Interviewer: The target is an ankyrin repeat domain-containing protein, and its site spans several helices and loops. The starting design is a 66-residue minibinder.

Target: MYAAQTASFGEFLDAYDPSQPNAEVNGRSVLMGALTNVDPGARSAIANRLLDDGADATTAHDGVNALHVLLGSAHLAPELEAPLLRRLLDDGADVNAVAEGYGTPLQLLMSQFAYTDETLAPFYDVLFARGDLDLLMTGAFGKSAYALAVKTRRRQGLRARMERYLAVHGIGIPSVL

Starting design: MKDEFYAPMDVIALAMALVQAIIDEGDDFDYEEAKKIYKKFLEKKLKSKKEIEEQMKRLEDYLKEQ

The predicted pose of the binder on its target:
Amino acid sequence: MYAAQTASFGEFLDAYDPSQPNAEVNGRSVLMGALTNVDPGARSAIANRLLDDGADATTAHDGVNALHVLLGSAHLAPELEAPLLRRLLDDGADVNAVAEGYGTPLQLLMSQFAYTDETLAPFYDVLFARGDLDLLMTGAFGKSAYALAVKTRRRQGLRARMERYLAVHGIGIPSVL
Amino acid sequence: MKDEFYAPMDVIALAMALVQAIIDEGDDFDYEEAKKIYKKFLEKKLKSKKEIEEQMKRLEDYLKEQ
């Protein structure tokens, strides 16, 4: 299973049984394993093939879902991977899932300090198109994603998206964080 | 070599905690001690020397902006 982090698409196909897209090892689906791949191209190709064959996008283990694994990858290519993020969400992955130690998927993504808001924009475009994105719910450190963004110098572009989203949806911006 | 499934996320989770500590401690934050702790954590969680070096560079670049 952990060789999946470095498998090429071809190497994955050599071992893959397309009749079992929801196979599990230690409670983790093959889709979750594919999302750990360090190469964004291989990750996306493998995950899309699994989803084509009926893999369950709502897969989760210990509160960690597919969105956490995708957005918590050490090597992101947001332009390439935004369609996969959209697909996972369209297929039912919970955009607001809280994983102990990691927070919500958005909280995990915004903590990727190697990437600017400009670089992450394709992922933000997908997330903020959701009507169900909860920017004020409690996640990591007992704080909301909005509270974290307000205090994070590199995330002021993300904060502006959050404030626009809250305004469009008629949600008051907290005066105390 | 047992369970490395969450290792990339654990690295980011430590980064979340460091960012929160910078916010909370302000001028009292000890950047040199933070770098030592982070490196020890990376050496525990990651097997690739190249990836450890990359993650340290990312942290160092971030801290220069603070």
């Amino acid at each position: 299973m952990y060789a999946a982090q470095t498998a090429s698409f071809g190497e994955f196909l050599d071992a893959y049984d397309p009749s079992q897209p929801n196979a599990e090892v230690n409670g983790r689906s093959v889709l979750m394993g594919a999302l750990t791949n360090v190469d964004p191209g291989a990750r996306s190709a493998i995950a899309n093939r699994l989803l084509d064959d009926g893999a369950d996008a709502t897969t989760a283990h210990d509160g960690v879902n597919a969105l956490h694994v995708l957005l918590g990858s050490a090597h992101l290519a947001p332009e390439l991977e935004a369609p996969l993020l959209r697909r996972l969400l369209d297929d039912g992955a919970d955009v607001n899932a809280v994983a102990e130690g990691y927070g919500t998927p958005l909280q995990l993504l915004m903590s990727q300090f190697a990437y600017t808001d400009e670089t992450l924009a394709p992922f933000y475009d997908v997330l903020f198109a959701r009507g169900d994105l909860d920017l004020l719910m409690t996640g990591a450190f007992g704080k909301s994603a909005y509270a974290l963004a307000v205090k994070t110098r590199r995330r002021q572009g993300l904060r502006a998206r959050m404030e626009r989203y809250l305004a469009v949806h008629g949600i008051g911006i907290p005066s105390v964080l | 070599m047992k369970d490395e499934f969450y290792a990339p996320m654990d690295v980011i989770a430590l980064a979340m905690a460091l960012v929160q500590a910078i916010i909370d401690e302000g001028d009292d934050f000890d950047y040199e001690e933070a770098k030592k702790i982070y490196k020890k954590f990376l050496e525990k969680k990651l097997k690739s020397k190249k990836e450890i070096e990359e993650q340290m560079k990312r942290l160092e670049d971030y801290l220069k902006e603070q």

How do they meet?

Designer: All structures and outcomes here are computed, not measured. The binder's first helix runs past target Tyr102, Leu108 and Phe141, its third faces target Phe113 and Arg154, and its opening loop reaches target Arg28.

Interviewer: Do Phe5Gly, Met9Ala and Met16Leu strengthen the binder's hold?

Designer: No, predicted binding gets much weaker. Originally, loop residue Phe5 rests against target Met32 and Thr36, while in the first helix Met9 nestles among target His68, Tyr102 and Leu108, and Met16 meets target Phe141. The variant has no reliable placement. Lost nonpolar contact is a plausible cause, but no single mutation can be blamed.

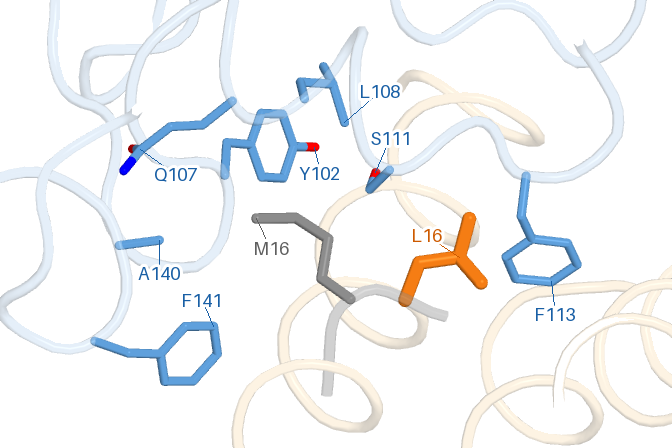
Met16Leu near target Ser111 and Phe141, with the old side chain gray, the new one orange and target residues blue. Dashes in these pictures mark polar contacts in a single prediction; some don't hold up in repeat predictions, and the text doesn't count them.

Interviewer: Would a variant with Met9Gln, Arg58Asp and Leu59Ala bind less or more avidly?

Designer: Far less avidly, by prediction, with no dependable bound structure. Gln9 brings a polar amide to a largely nonpolar pocket. The third helix gives up Arg58, which hydrogen-bonds to the backbone of target Ala74, and Leu59, which touches target Phe113. Any of these could matter.

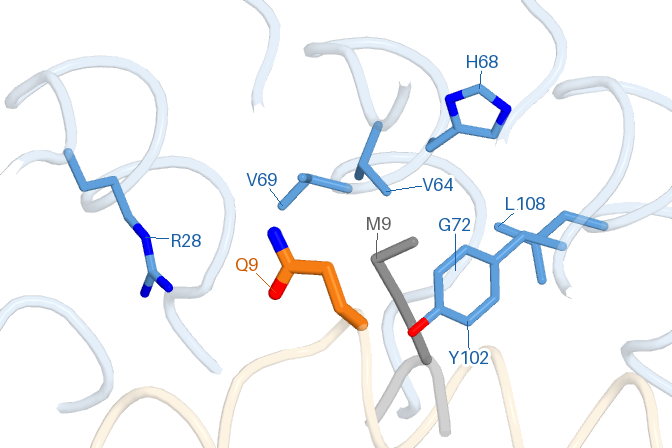
Met9Gln among target His68, Val69, Tyr102 and Leu108.

Interviewer: I'm worried Ile12Leu, Met16Phe and Arg58Lys might wreck binding. Should I be?

Designer: Yes, binding is predicted to worsen. In the first helix, Leu12 keeps isoleucine's partners, and Phe16 trades target Gln107 for Leu148. Lys58 reaches target Phe113 but loses the bond to Ala74. The new shapes may fit less well, though their effects can't be separated.

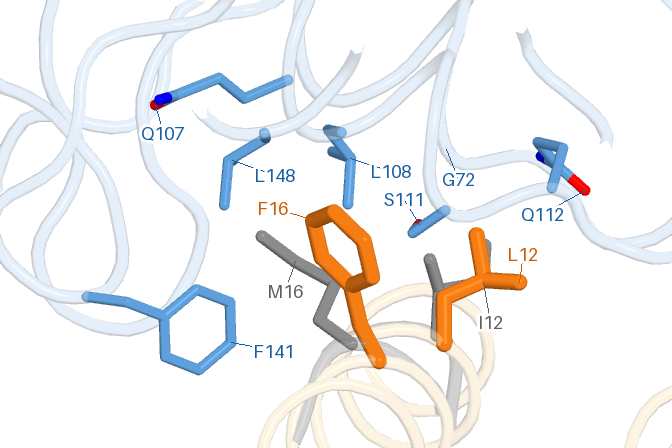
Met16Phe and Ile12Leu beside target Leu108, Ser111, Phe141 and Leu148.

Interviewer: Gln20Ser with Arg58Tyr would impair recognition of the target. True?

Designer: Not true; predicted recognition improves, and this becomes the working design. Ser20, in the first helix, stays against target Phe141 and adds a hydrogen bond to target Lys143. Tyr58 gives up the bond to target Ala74 and lies against Phe113 and Ala114. Both the short hydroxyl side chain and the aromatic ring may help.

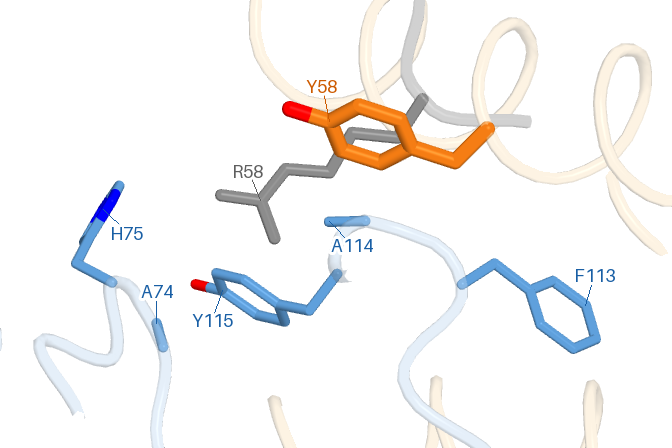
Arg58Tyr near target Ala74, Phe113 and Ala114.

Interviewer: Imagine the working design with only Tyr6Met and Tyr62Arg added. How would its affinity compare?

Designer: Much lower predicted affinity. Loop residue Tyr6 hydrogen-bonds to target Arg28, and Tyr62 in the third helix leans on target Phe113 and Thr152. Without them the binder has no convincing position, suggesting that at least one ring matters.

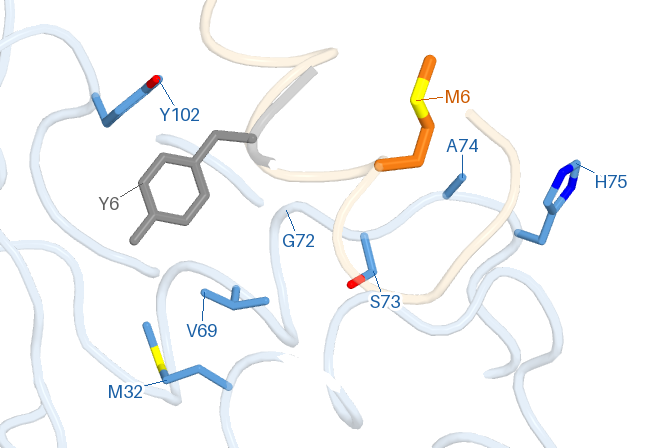
Tyr6Met near target Met32 and Val69, with the variant laid onto the earlier design's pose.

Interviewer: Do Pro8Tyr, Ile23Glu and Asp61Asn tighten the hold?

Designer: No, predicted binding stays roughly where it is, so they aren't kept. In the first helix, Tyr8 gains a hydrogen bond to target Gln112, while Glu23 forms a salt bridge with target Lys143 but leaves Leu148. Binder Ser20 loses its hydrogen bond, and third-helix Asn61 makes no lasting contact. Gains and losses may cancel.

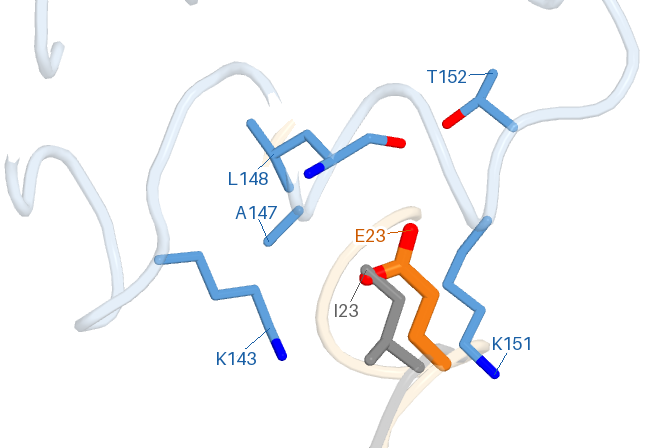
Ile23Glu beside target Lys143, Leu148 and Lys151.

Interviewer: Can you tell me whether Met16Arg with Leu59Val binds less or more avidly?

Designer: Much less avidly, as modelled. Arg16 hydrogen-bonds to target Ser111 and Thr152 but loses methionine's contacts with target Leu108 and Leu148. The shorter Val59 no longer reaches target Phe113. The polar bonds seem poor compensation for the lost nonpolar packing.

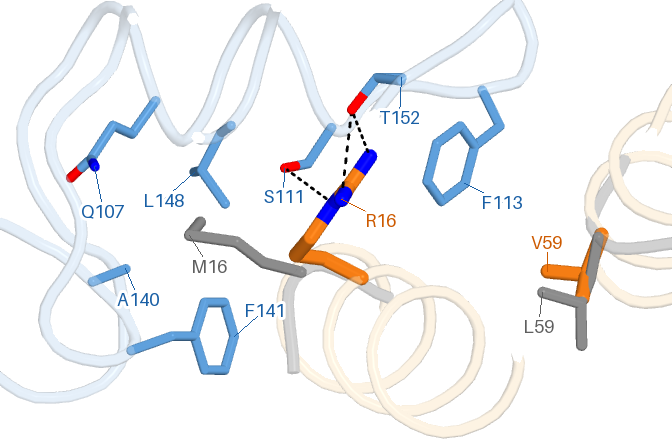
Met16Arg and Leu59Val near target Ser111, Phe113 and Thr152.

Interviewer: Should I worry about Val19His with Asp24Phe?

Designer: Yes, binding is expected to weaken. Both sit in the first helix. His19 keeps target Phe113 and adds a hydrogen bond to Thr152. Phe24 replaces a salt bridge to target Lys143 with packing, and binder Ser20 also loses its bond to that lysine, which may prefer polar partners.

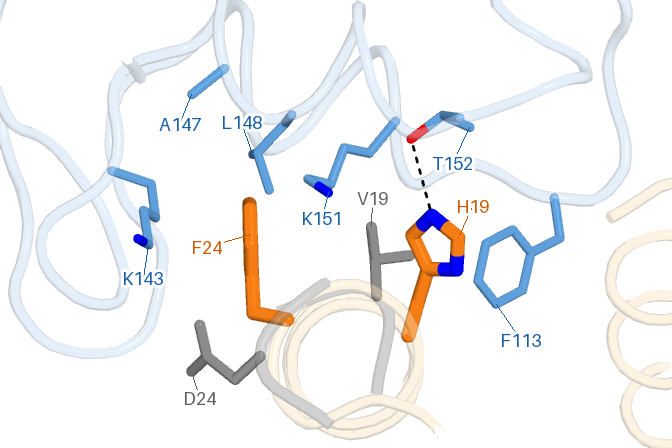
Asp24Phe and Val19His beside target Phe113, Lys143 and Thr152.

Interviewer: Phe5Gly with Met16Leu would impair recognition. True?

Designer: Not true; computed recognition improves, and both join the working design. Gly5 sheds most of phenylalanine's contacts, while Leu16 shifts toward target Tyr102 and Ala140, keeping Phe141. Leucine may fit better, or glycine may free the loop. Their earlier failure alongside Met9Ala now points toward that mutation, although the background differs.

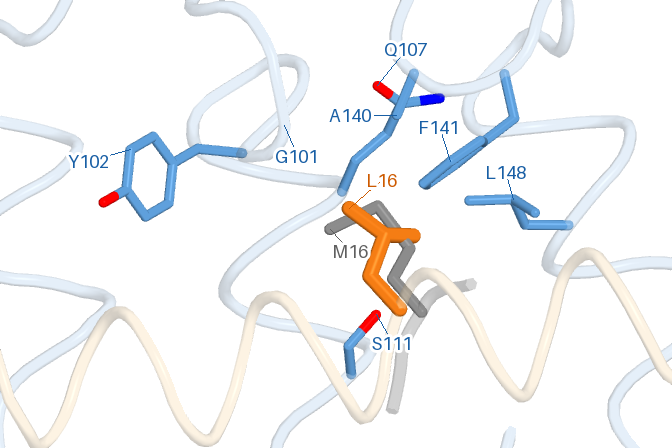
Met16Leu near target Tyr102, Ala140 and Phe141.

Interviewer: Picture this design with just Met9Ala and Ala17Lys added. How does affinity compare?

Designer: It is predicted to be lower. Ala9 makes a backbone hydrogen bond with target Gly72 but no longer reaches Val64, His68 or Leu108. Lys17, further along the helix, touches target Phe141 as alanine does. An underfilled pocket is the likelier explanation, though lysine may contribute.

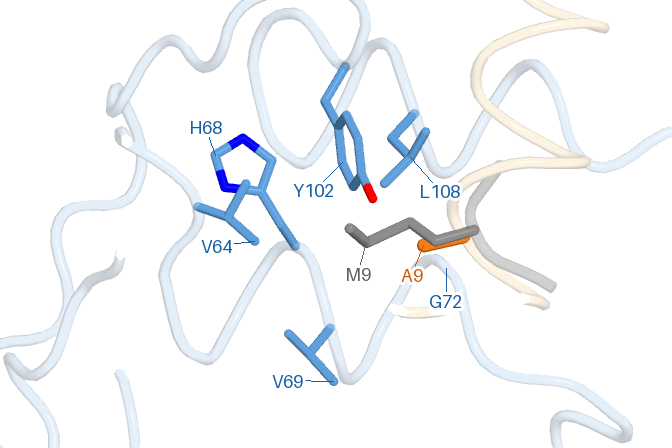
Met9Ala among target Val64, His68, Gly72 and Leu108.

Interviewer: Do Pro8Ile, Ala15Asn and Lys39Arg strengthen the hold?

Designer: Yes, they strengthen predicted binding, and all are carried forward. Asn15, in the first helix, keeps alanine's contact with target Phe113 and adds a hydrogen bond to the backbone of target Ser111. Ile8 touches target Ala74 as proline does, and second-helix Arg39 stays off the interface. The new bond is an appealing explanation, but it isn't isolated.

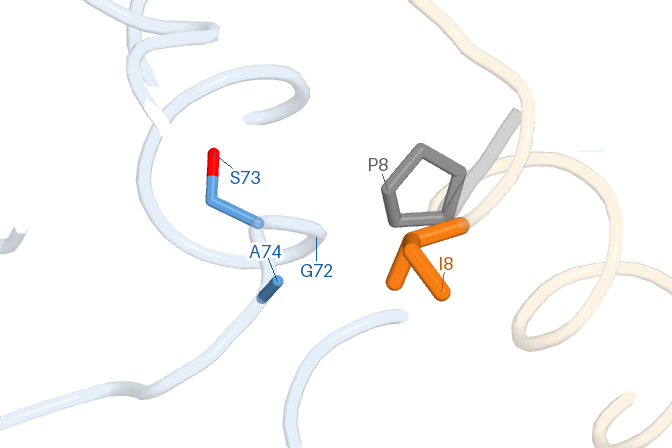
Pro8Ile beside target Gly72, Ser73 and Ala74.

Interviewer: With Leu59Met and Glu65Asp, does it bind less or more avidly?

Designer: About equally avidly in the prediction, so the working design stands. Met59 preserves the contact with target Phe113, suggesting another long nonpolar side chain can serve. Near the third helix's end, Asp65 exchanges a salt bridge with target Arg154 for a backbone hydrogen bond to Arg153.

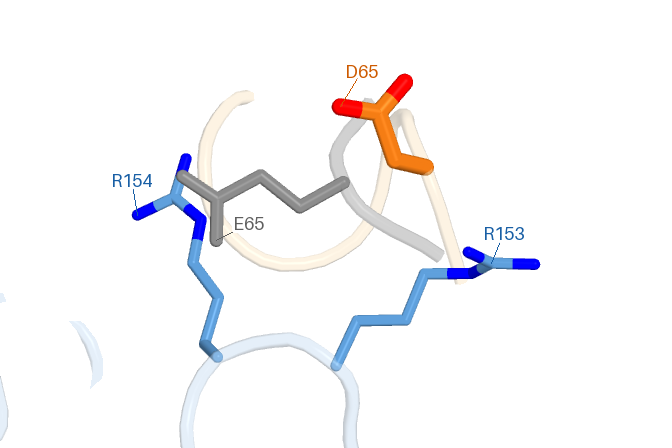
Glu65Asp near target Arg153 and Arg154.

Interviewer: I'm uneasy about Met9Phe, Asn15Leu and Gln66Leu. Should I be?

Designer: Yes, predicted binding worsens greatly, and no trustworthy pose emerges. A rigid ring may not fit where methionine bends. Leucine side chains also cannot reproduce the hydrogen bonds from Asn15 to target Ser111, or from terminal Gln66 to target Lys151 and Arg153.

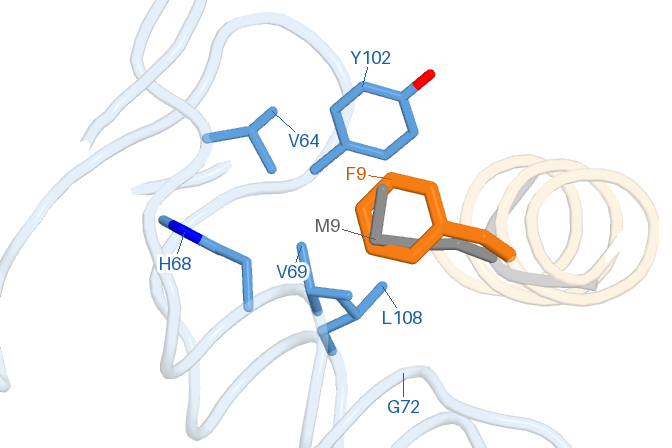
Met9Phe among target His68, Val69, Tyr102 and Leu108.

Interviewer: Glu4Arg with Asp61Ser would impair recognition. True?

Designer: Not true; modelled recognition stays steady, and neither is kept. In the opening loop, Arg4 loses glutamate's contact with target Tyr2, while Ser61 gains a hydrogen bond to target Arg154. These peripheral changes may offset each other or simply matter little.

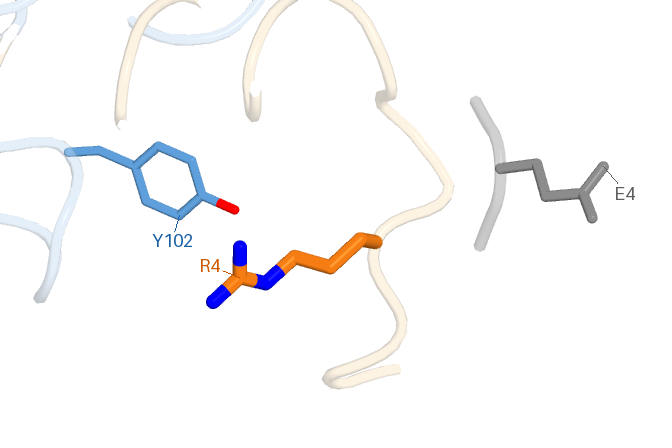
Glu4Arg with target Tyr102, the old binder laid onto the new pose.

Interviewer: Suppose the only differences are Ile12Leu and Leu59Ser. How would affinity compare?

Designer: Far lower computed affinity. Leu12 retains isoleucine's partners and adds target Gly72, but the small, polar Ser59 loses target Phe113. Binder Met9 also slips from target His68 and Val69. Shortening position 59 again looks costly, though Ile12Leu appears in an earlier losing variant too.

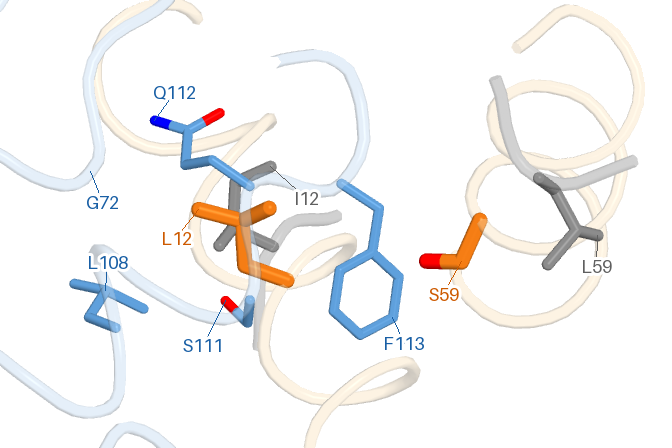
Ile12Leu and Leu59Ser near target Gly72, Leu108 and Phe113.

Interviewer: Do Asn15Met and Asp24Tyr improve the grip?

Designer: No, predicted binding gets weaker. Met15 touches target Phe113 but loses the bond to Ser111. Tyr24 only grazes target Lys143, which also loses contact with binder Ser20 and Ile23. Disrupting either polar site could account for the decline.

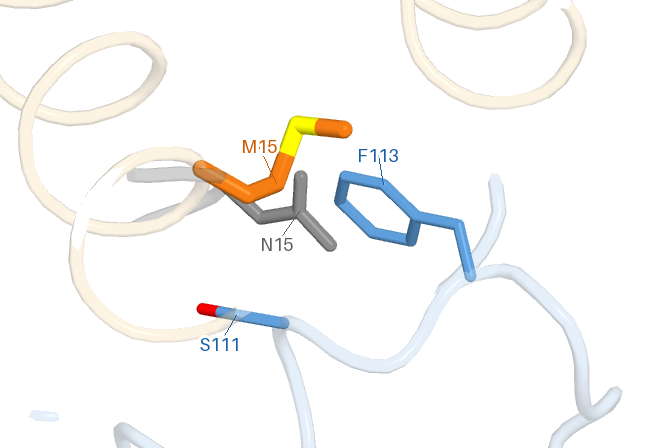
Asn15Met beside target Ser111 and Phe113.

Interviewer: Would Ala13Val with Ser20Glu bind less or more avidly?

Designer: Far less avidly, according to the prediction. Val13, in the first helix, keeps target Tyr102 and adds Gly101. Glu20 loses serine's hydrogen bond to target Lys143 and forms no salt bridge despite their opposite charges. Larger side chains may crowd this face, but the contacts don't explain so large a drop.

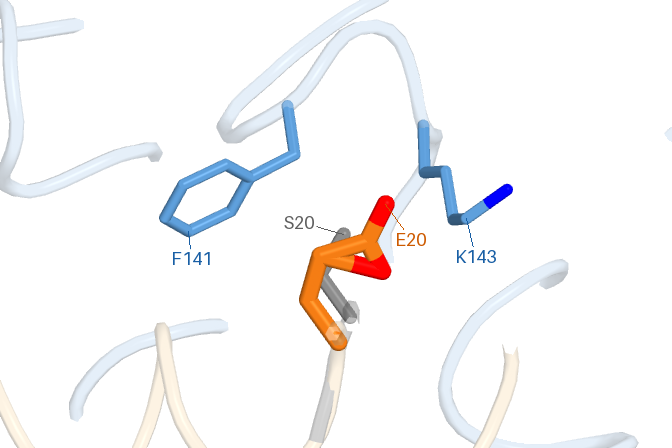
Ser20Glu beside target Phe141 and Lys143.

Interviewer: Which design comes out best overall?

Designer: The one carrying Phe5Gly, Pro8Ile, Ala15Asn, Met16Leu, Gln20Ser, Lys39Arg and Arg58Tyr. It is predicted to bind far better than the start, with a confidently modelled interface.

Final design: MKDEGYAIMDVIALNLALVSAIIDEGDDFDYEEAKKIYRKFLEKKLKSKKEIEEQMKYLEDYLKEQ

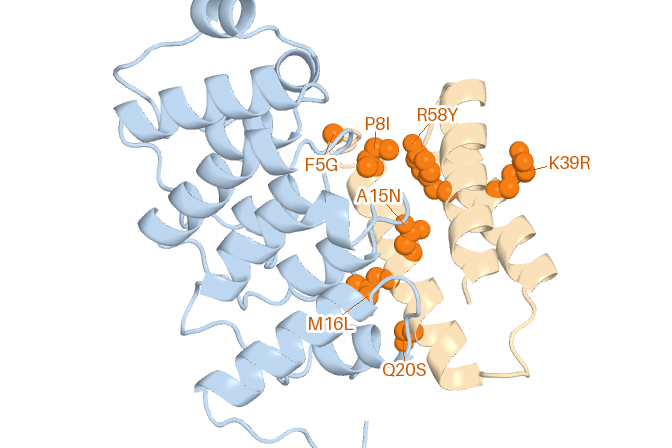
The final complex, with the target pale blue, the binder pale orange and side chains that differ from the start as orange spheres.

Interviewer: What does this target want from a binder?

Designer: Because the mutations come in groups, single-position preferences are inferences. Along the binder's first helix, the predictions favor flexible, nonpolar Met9 in the pocket around target His68, Tyr102 and Leu108, branched Ile12 and small Ala13 nearby, and Leu16 against target Phe141. They favor polar side chains with specific partners: Asn15 for the backbone of target Ser111, and Ser20 and Asp24 for target Lys143. On the third helix, they favor surrounding target Phe113 with binder Tyr58, Tyr62 and leucine or methionine at 59. The opening loop can spare Phe5, while Tyr6 is best retained.

They argue against shrinking, stiffening or polarizing binder Met9, putting arginine or phenylalanine at 16, shortening 59, replacing Asp24 with an aromatic ring, or enlarging 13 and 20 together.